# Nanobody designs against cytidine deaminase

Target, cytidine deaminase: MKEEGLIGAAIEARLKAYAPHSKFKVGAALLTEDGRIFTGCNVENSSYGLSICAERVAVVKAVSEGCTRFTDLVLVADCEGICTPCGACRQVLFEFNQNMNITMLNLRGGKLEATVRELLPEAFELDH

Starting nanobody: QVQLVESGGGLVQAGGSLRLSCAASGFTLSDYHMAWFRRAPGKEREFVAAIFRTPSVTFYTDSVKGRFTISRDHAKNTVSLQMNSLRPEDTAVYYCAAISPQYLVHKEEGYDYWGQGTRVTVSA

Modelled complex:
Amino acid sequence: MKEEGLIGAAIEARLKAYAPHSKFKVGAALLTEDGRIFTGCNVENSSYGLSICAERVAVVKAVSEGCTRFTDLVLVADCEGICTPCGACRQVLFEFNQNMNITMLNLRGGKLEATVRELLPEAFELDH
Amino acid sequence: QVQLVESGGGLVQAGGSLRLSCAASGFTLSDYHMAWFRRAPGKEREFVAAIFRTPSVTFYTDSVKGRFTISRDHAKNTVSLQMNSLRPEDTAVYYCAAISPQYLVHKEEGYDYWGQGTRVTVSA
Repeated sequence: MKEEGLIGAAIEARLKAYAPHSKFKVGAALLTEDGRIFTGCNVENSSYGLSICAERVAVVKAVSEGCTRFTDLVLVADCEGICTPCGACRQVLFEFNQNMNITMLNLRGGKLEATVRELLPEAFELDH
Repeated sequence: QVQLVESGGGLVQAGGSLRLSCAASGFTLSDYHMAWFRRAPGKEREFVAAIFRTPSVTFYTDSVKGRFTISRDHAKNTVSLQMNSLRPEDTAVYYCAAISPQYLVHKEEGYDYWGQGTRVTVSA
């Protein structure tokens, strides 16, 4: 039931995506250690390098509310393959919890589960 | 005064149907996800179904999938549970509840408002 609740939240968030250029809408739902849900959707820019992915939106919202301990992330997109986080977003997630469980759904019956470490095995880390 | 009031419970034979309704007064349901929970005799209260603020997003416990349908009407400030193909094991007190979207819908401890419950009895 935890996973289903996060999937529902990500689906609801995806409906709000701003993607007029690509038409590719992604929703994210991020679960904190204390049981709160923070959602995000992608926000495109005409300069694609300025676009913000759904999972990063969810992270920055949570951090802005003082929550930095995350356990689970769900991503949803309507595509044939599985939409996975880009490398930059994998690094963003790694900063907070390399063992975070990520569930990625294509809304056509496809599902991939992985930890952040599994998606980014050679992530950048600062010592100390 | 904030209240959730359930109605529509009763006695029905196995295979029959009932429709439960939950009306809110003193607050607007449109800001909440809504759910039905149930408590069978001698058991803990368990999740049955939830409907999000976006009414097309719904979830059901496995034992009721395909038999129960949750729906909501923002204009009437109500949520409903259509229960078809009822079984004796569906016998319980059914509770309507409201939760902030920031919490998981299946965890009862996160719910802000609860109704008093309506009894459903399904005879063999």

Every structure and binding outcome here was computed, and none was measured.

## 1. R53F + Y103T

The binder's Arg53, in CDR2, grazed target Glu12, while Tyr103, in CDR3, rested against target Arg36. Replacing both was predicted to impair binding severely. No reliable complex emerged, so the contacts could not show which edit was responsible.

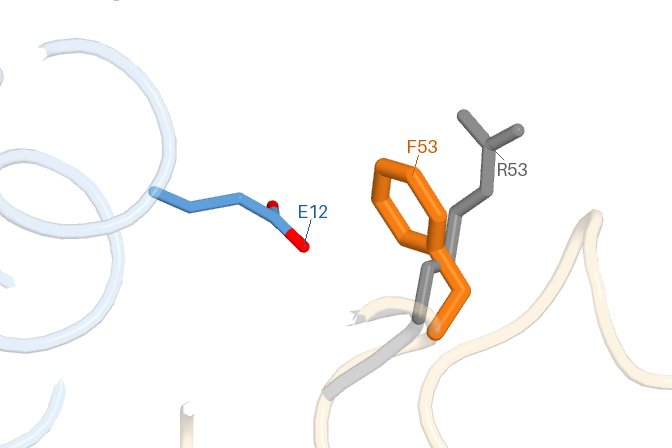
R53F overlaid on the earlier pose, with the old side chain gray, the new one orange and target Glu12 blue. In every panel, a dashed line is a polar contact in that particular model; the text goes by what most predictions agree on, which may be fewer bonds.

## 2. Y103R + L104N

Beside Tyr103, the binder's Leu104 nestled among target Lys2, Leu6, Leu31 and Ile37. This design came out far behind the start in the prediction and had no dependable placement. Asparagine probably suited the largely hydrophobic patch poorly, and arginine may have been repelled by target Arg36.

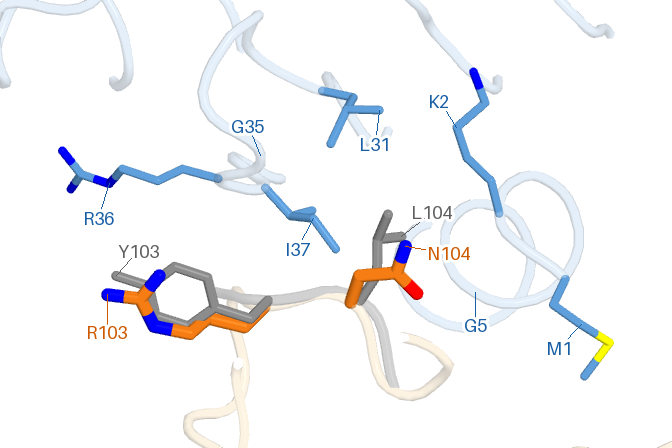
Y103R + L104N overlaid on the earlier pose, near target Lys2, Leu31, Arg36 and Ile37.

## 3. F52Y + G110R

The binder's Phe52, in CDR2, lay along a target helix at Gly8, Ala9 and Glu12; Gly110, in CDR3, had no steady partner. The pair was predicted to improve binding and was carried forward.

Tyr52 kept the ring's contacts and added a hydrogen bond to the backbone of target Gly5, while Arg110 bonded to the backbone of target Asp34. Either bond could have helped.

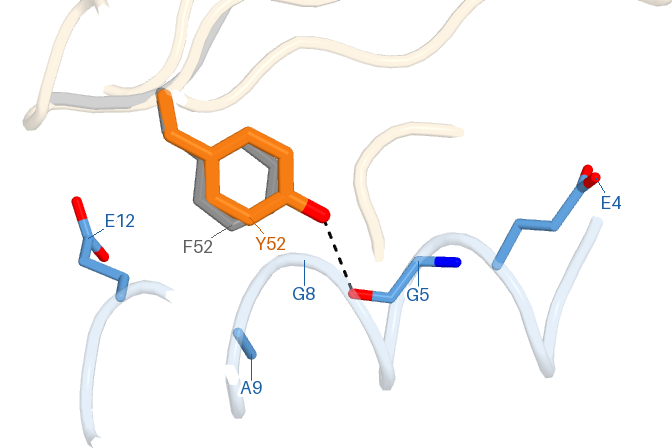
F52Y beside target Gly5, Gly8, Ala9 and Glu12.

## 4. Y103T + L104F

In the best design so far, Tyr103 touched target Gly35 and Arg36, and Leu104 sat against target Lys2, Gly5, Leu6, Leu31 and Ile37. The edited nanobody was expected to be a much weaker binder. Its position was uncertain, but phenylalanine may have been too bulky for the patch, or threonine too short to replace the ring.

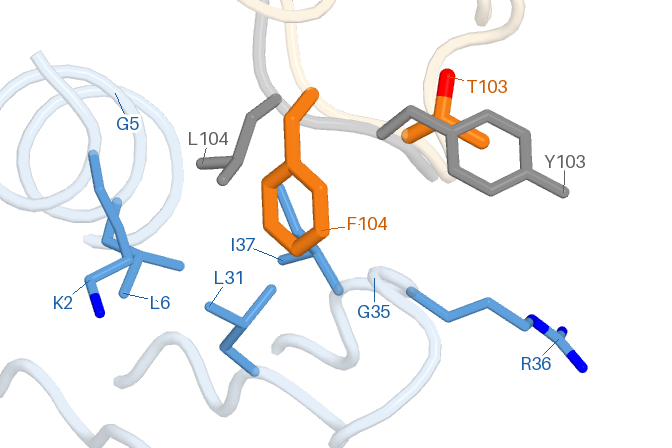
Y103T + L104F overlaid on the earlier pose, near target Leu6, Leu31, Arg36 and Ile37.

## 5. F59Y + Q102M

The binder's Phe59, in CDR2, touched target Met1 and Glu4, and Gln102, in CDR3, shared a backbone-to-backbone hydrogen bond with Ile37 on a target strand. Predicted binding was essentially unchanged, and neither edit was kept.

Tyr59 made the same contacts. Met102 preserved the bond, as one would expect of a backbone interaction, and leaned on target Arg36 and Phe38 without evident net benefit.

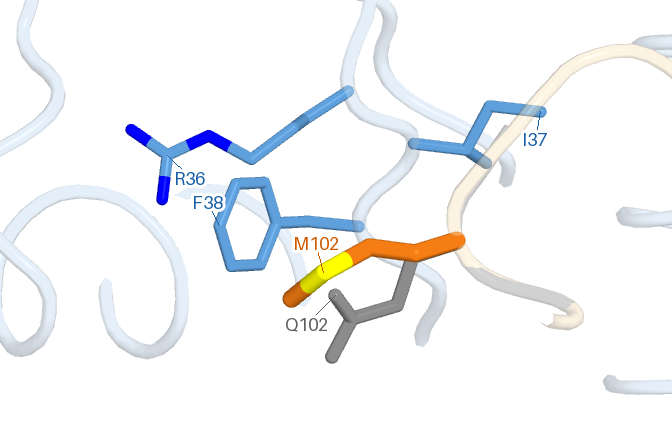
Q102M beside target Arg36, Ile37 and Phe38.

## 6. H33W + Y103V

The binder's His33, in CDR1, only just reached target Glu12, while Tyr103 lay against target Gly35 and Arg36. The prediction put this design far behind, without a credible bound arrangement. Crowding by tryptophan and loss of the tyrosine's packing were both plausible causes.

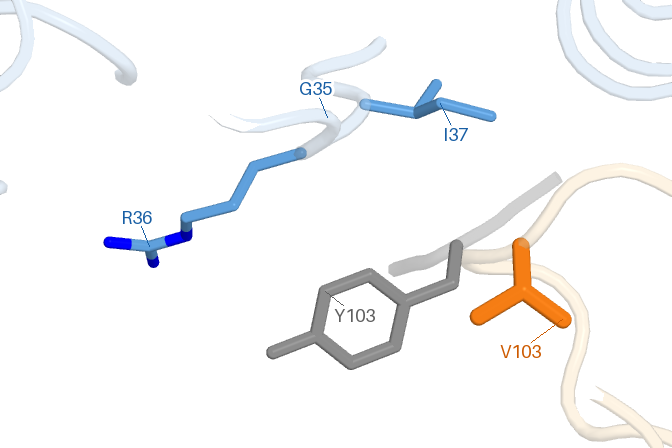
Y103V beside target Gly35, Arg36 and Ile37.

## 7. Y52F + H106W

Both binder residues hydrogen-bonded to the target's backbone: Tyr52 at Gly5, and CDR3's His106 at Met1 and Lys2. The result was expected to be a weaker binder than design 3.

Phe52 still touched target Gly8 and Ala9, and Trp106 covered target Met1, Lys2 and Gly5, but the hydrogen bonds were gone. Ring packing apparently did not compensate, though the effects of the two edits could not be separated.

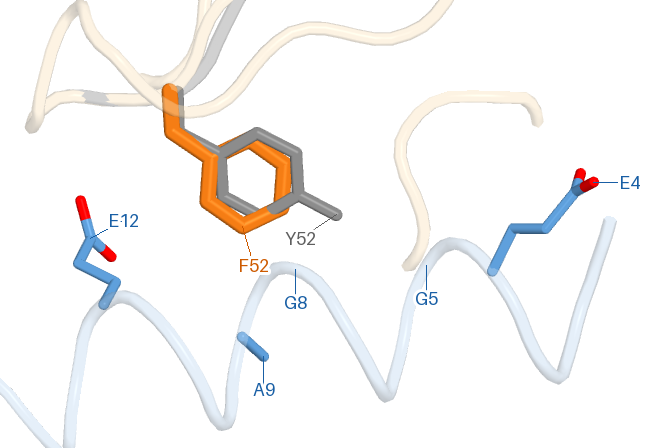
Y52F beside target Gly5, Gly8, Ala9 and Glu12.

## 8. T54F + V57N

In CDR2, Thr54 hydrogen-bonded to target Glu12, and Val57 touched target Gly8 and Glu12. These edits were predicted to impair binding greatly, leaving no trustworthy complex. Phenylalanine may have crowded the helix, or polar asparagine may have been a poor substitute for valine's nonpolar surface.

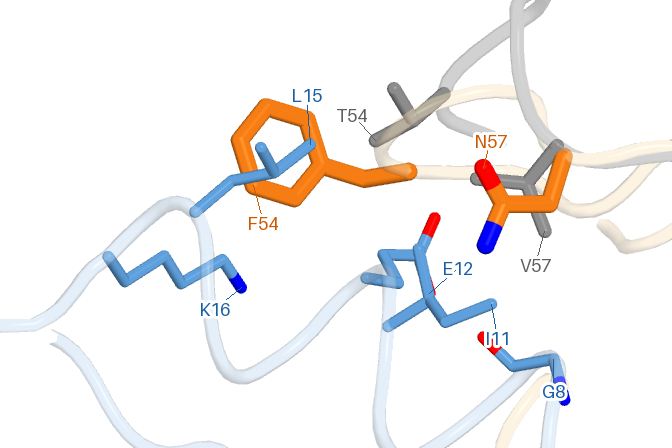
T54F + V57N overlaid on the earlier pose, near target Gly8, Glu12 and Leu15.

## 9. H33Y

This edit changed only the binder's His33, which made marginal contact with target Glu12. It came out far ahead of design 3 in the prediction, giving a new best design so far.

Tyr33 hydrogen-bonded to target Glu12, and the binder's Arg53 gained packing and a salt bridge with the same glutamate. Tyrosine's longer reach probably helped organize a polar network around the carboxylate. That seemed to outweigh the loss of Tyr52's contact with target Glu12 and His106's bond to target Met1.

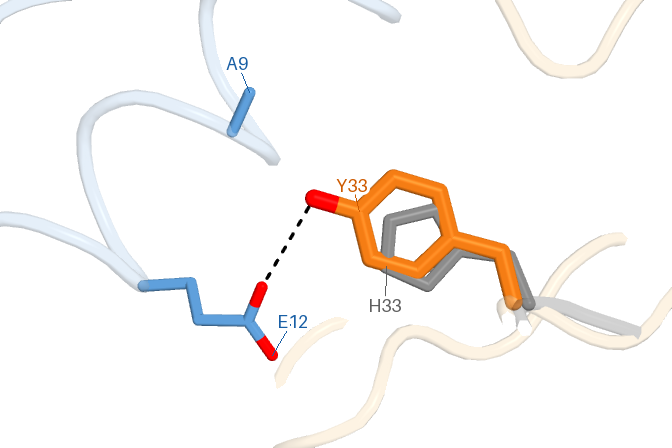
H33Y beside target Ala9 and Glu12.

## 10. R53F + T54S

The binder's Arg53 now paired with target Glu12, despite the like charge of target Lys16 nearby. Thr54 bonded to that glutamate too and touched target Leu15. Changing both gave what was expected to be a far weaker binder.

Backbone bonds to target Glu12 survived, but Phe53 could form no salt bridge, and Ser54 lost threonine's packing and side-chain bond. The missing charge pair and reduced packing were likely reasons.

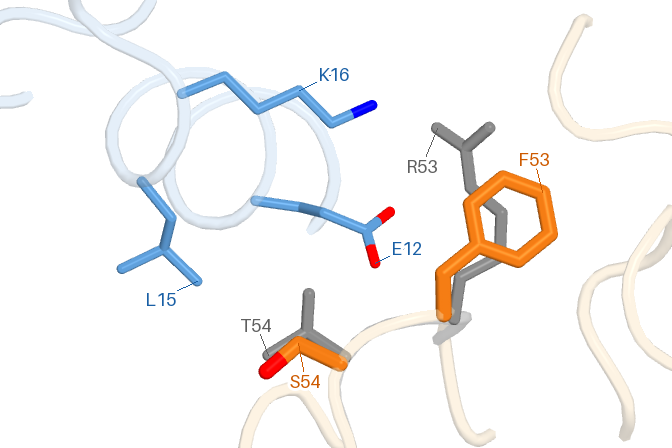
R53F + T54S beside target Glu12, Leu15 and Lys16.

## 11. Y33T + Y52S

The binder's Tyr33 and Tyr52 bonded to target Glu12 and the target Gly5 backbone, respectively. Without them, the design fell far behind in the prediction and could not be placed reliably. Threonine and serine retained hydroxyl groups, but probably held them too far from those partners.

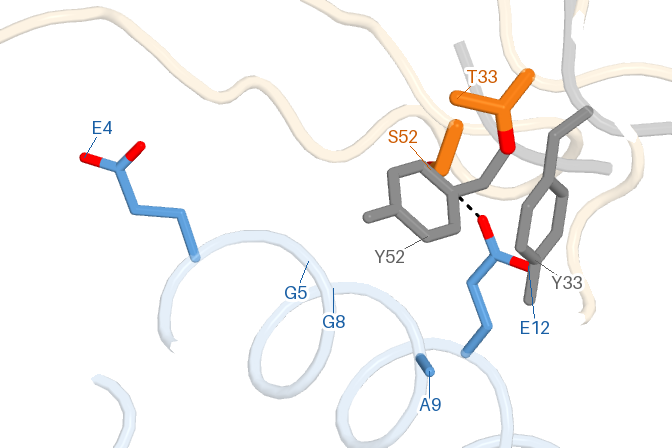
Y33T + Y52S near target Gly5, Gly8, Ala9 and Glu12.

## 12. F59G + L104I

The binder's Phe59 covered target Met1, Glu4 and Gly5, while Leu104 occupied the patch around target Leu6, Leu31 and Ile37. Together the edits were predicted to impair binding sharply, and no convincing complex formed. Glycine removed a whole side chain, and isoleucine's branching near the backbone may have spoiled the fit; either could have been responsible.

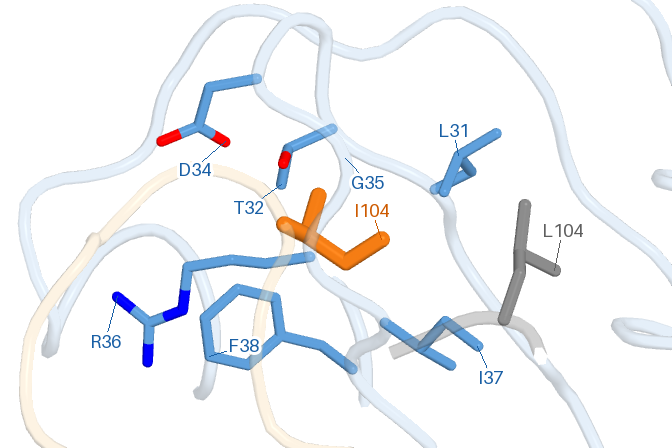
L104I overlaid on the earlier pose, near target Leu31, Gly35, Arg36 and Ile37.

## 13. T54E + F59L

The binder's Thr54 contacted target Glu12 and Leu15, and Phe59 lay over target Met1, Glu4 and Gly5. This design was expected to be a stronger binder than design 9, and both edits were kept.

Glu54 retained the packing and backbone bond but lost the side-chain bond to target Glu12. Leu59 touched only target Met1 and Glu4. These contacts did not explain the gain, particularly with two glutamates now adjacent.

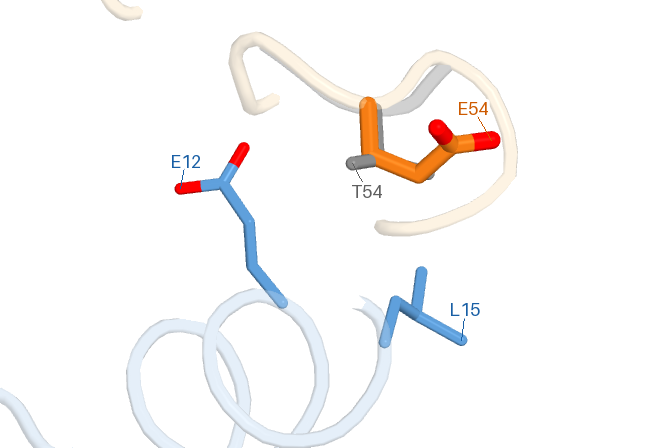
T54E beside target Glu12 and Leu15.

## 14. Y52E

The binder's Tyr52 rested on target Gly8 and Ala9 and bonded to the backbone of target Gly5. Glutamate came out far behind design 13 in the prediction, with no settled binding position. A carboxylate probably could not replace the ring's packing, and would normally donate no hydrogen bond.

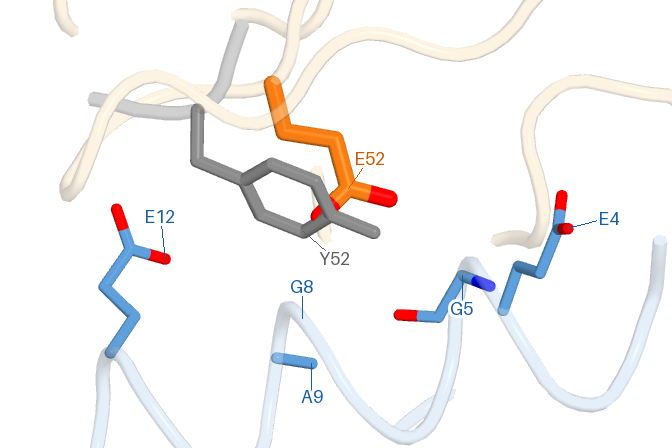
Y52E near target Glu4, Gly5, Gly8, Ala9 and Glu12.

## 15. Y52K

Lysine replaced the same binder tyrosine, facing target Gly5, Gly8 and Ala9. It too was predicted to impair binding severely, and the complex was uncertain. Since both charges fared badly, losing the flat, neutral ring and its hydroxyl seemed more important than the sign of the charge.

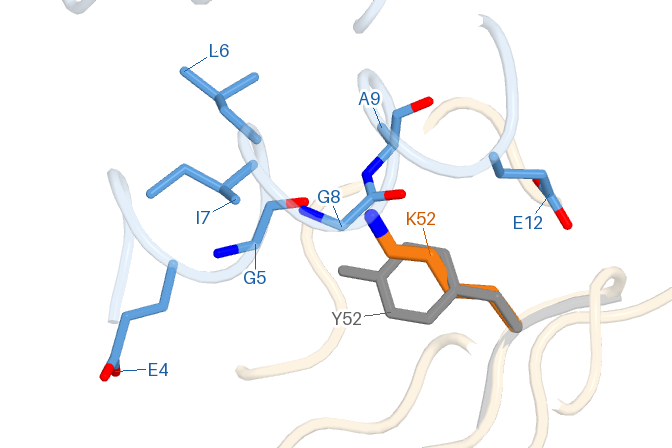
Y52K overlaid on the earlier pose, near target Gly5, Gly8, Ala9 and Glu12.

## What the predictions favored

Design 13 was the best overall, carrying H33Y + F52Y + T54E + F59L + G110R. Its interface was modelled with confidence, and it was expected to be a much stronger binder than the start.

Final nanobody: QVQLVESGGGLVQAGGSLRLSCAASGFTLSDYYMAWFRRAPGKEREFVAAIYREPSVTLYTDSVKGRFTISRDHAKNTVSLQMNSLRPEDTAVYYCAAISPQYLVHKEERYDYWGQGTRVTVSA

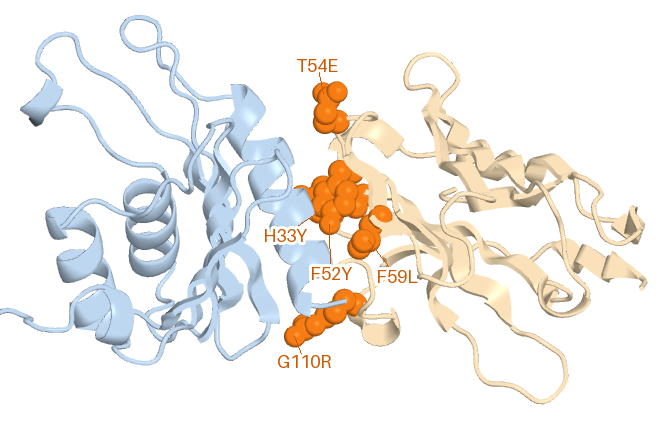
The final complex, with the target pale blue, the binder pale orange and side chains that differ from the start as orange spheres.

The predictions favored surrounding target Glu12 with a long hydrogen-bond donor, Tyr33, and a positive partner, Arg53, while Tyr52 lay against the small residues of the same target helix. Single edits supported only the two tyrosines. Binder position 54 accepted threonine or glutamate, and position 59 an aromatic ring or leucine.

In CDR3, the favored designs kept Leu104 in the hydrophobic patch, the backbone of residue 102 paired with target Ile37, His106 against the target's N-terminus and Arg110 near target Asp34.

The predictions argued against a charge at binder position 52 and, less directly, against shortening the two tyrosines or losing the Arg53 salt bridge. Every design that replaced binder Tyr103 or Leu104 also fell far behind, although each carried two edits, and Tyr103 had no steady contact in the final model.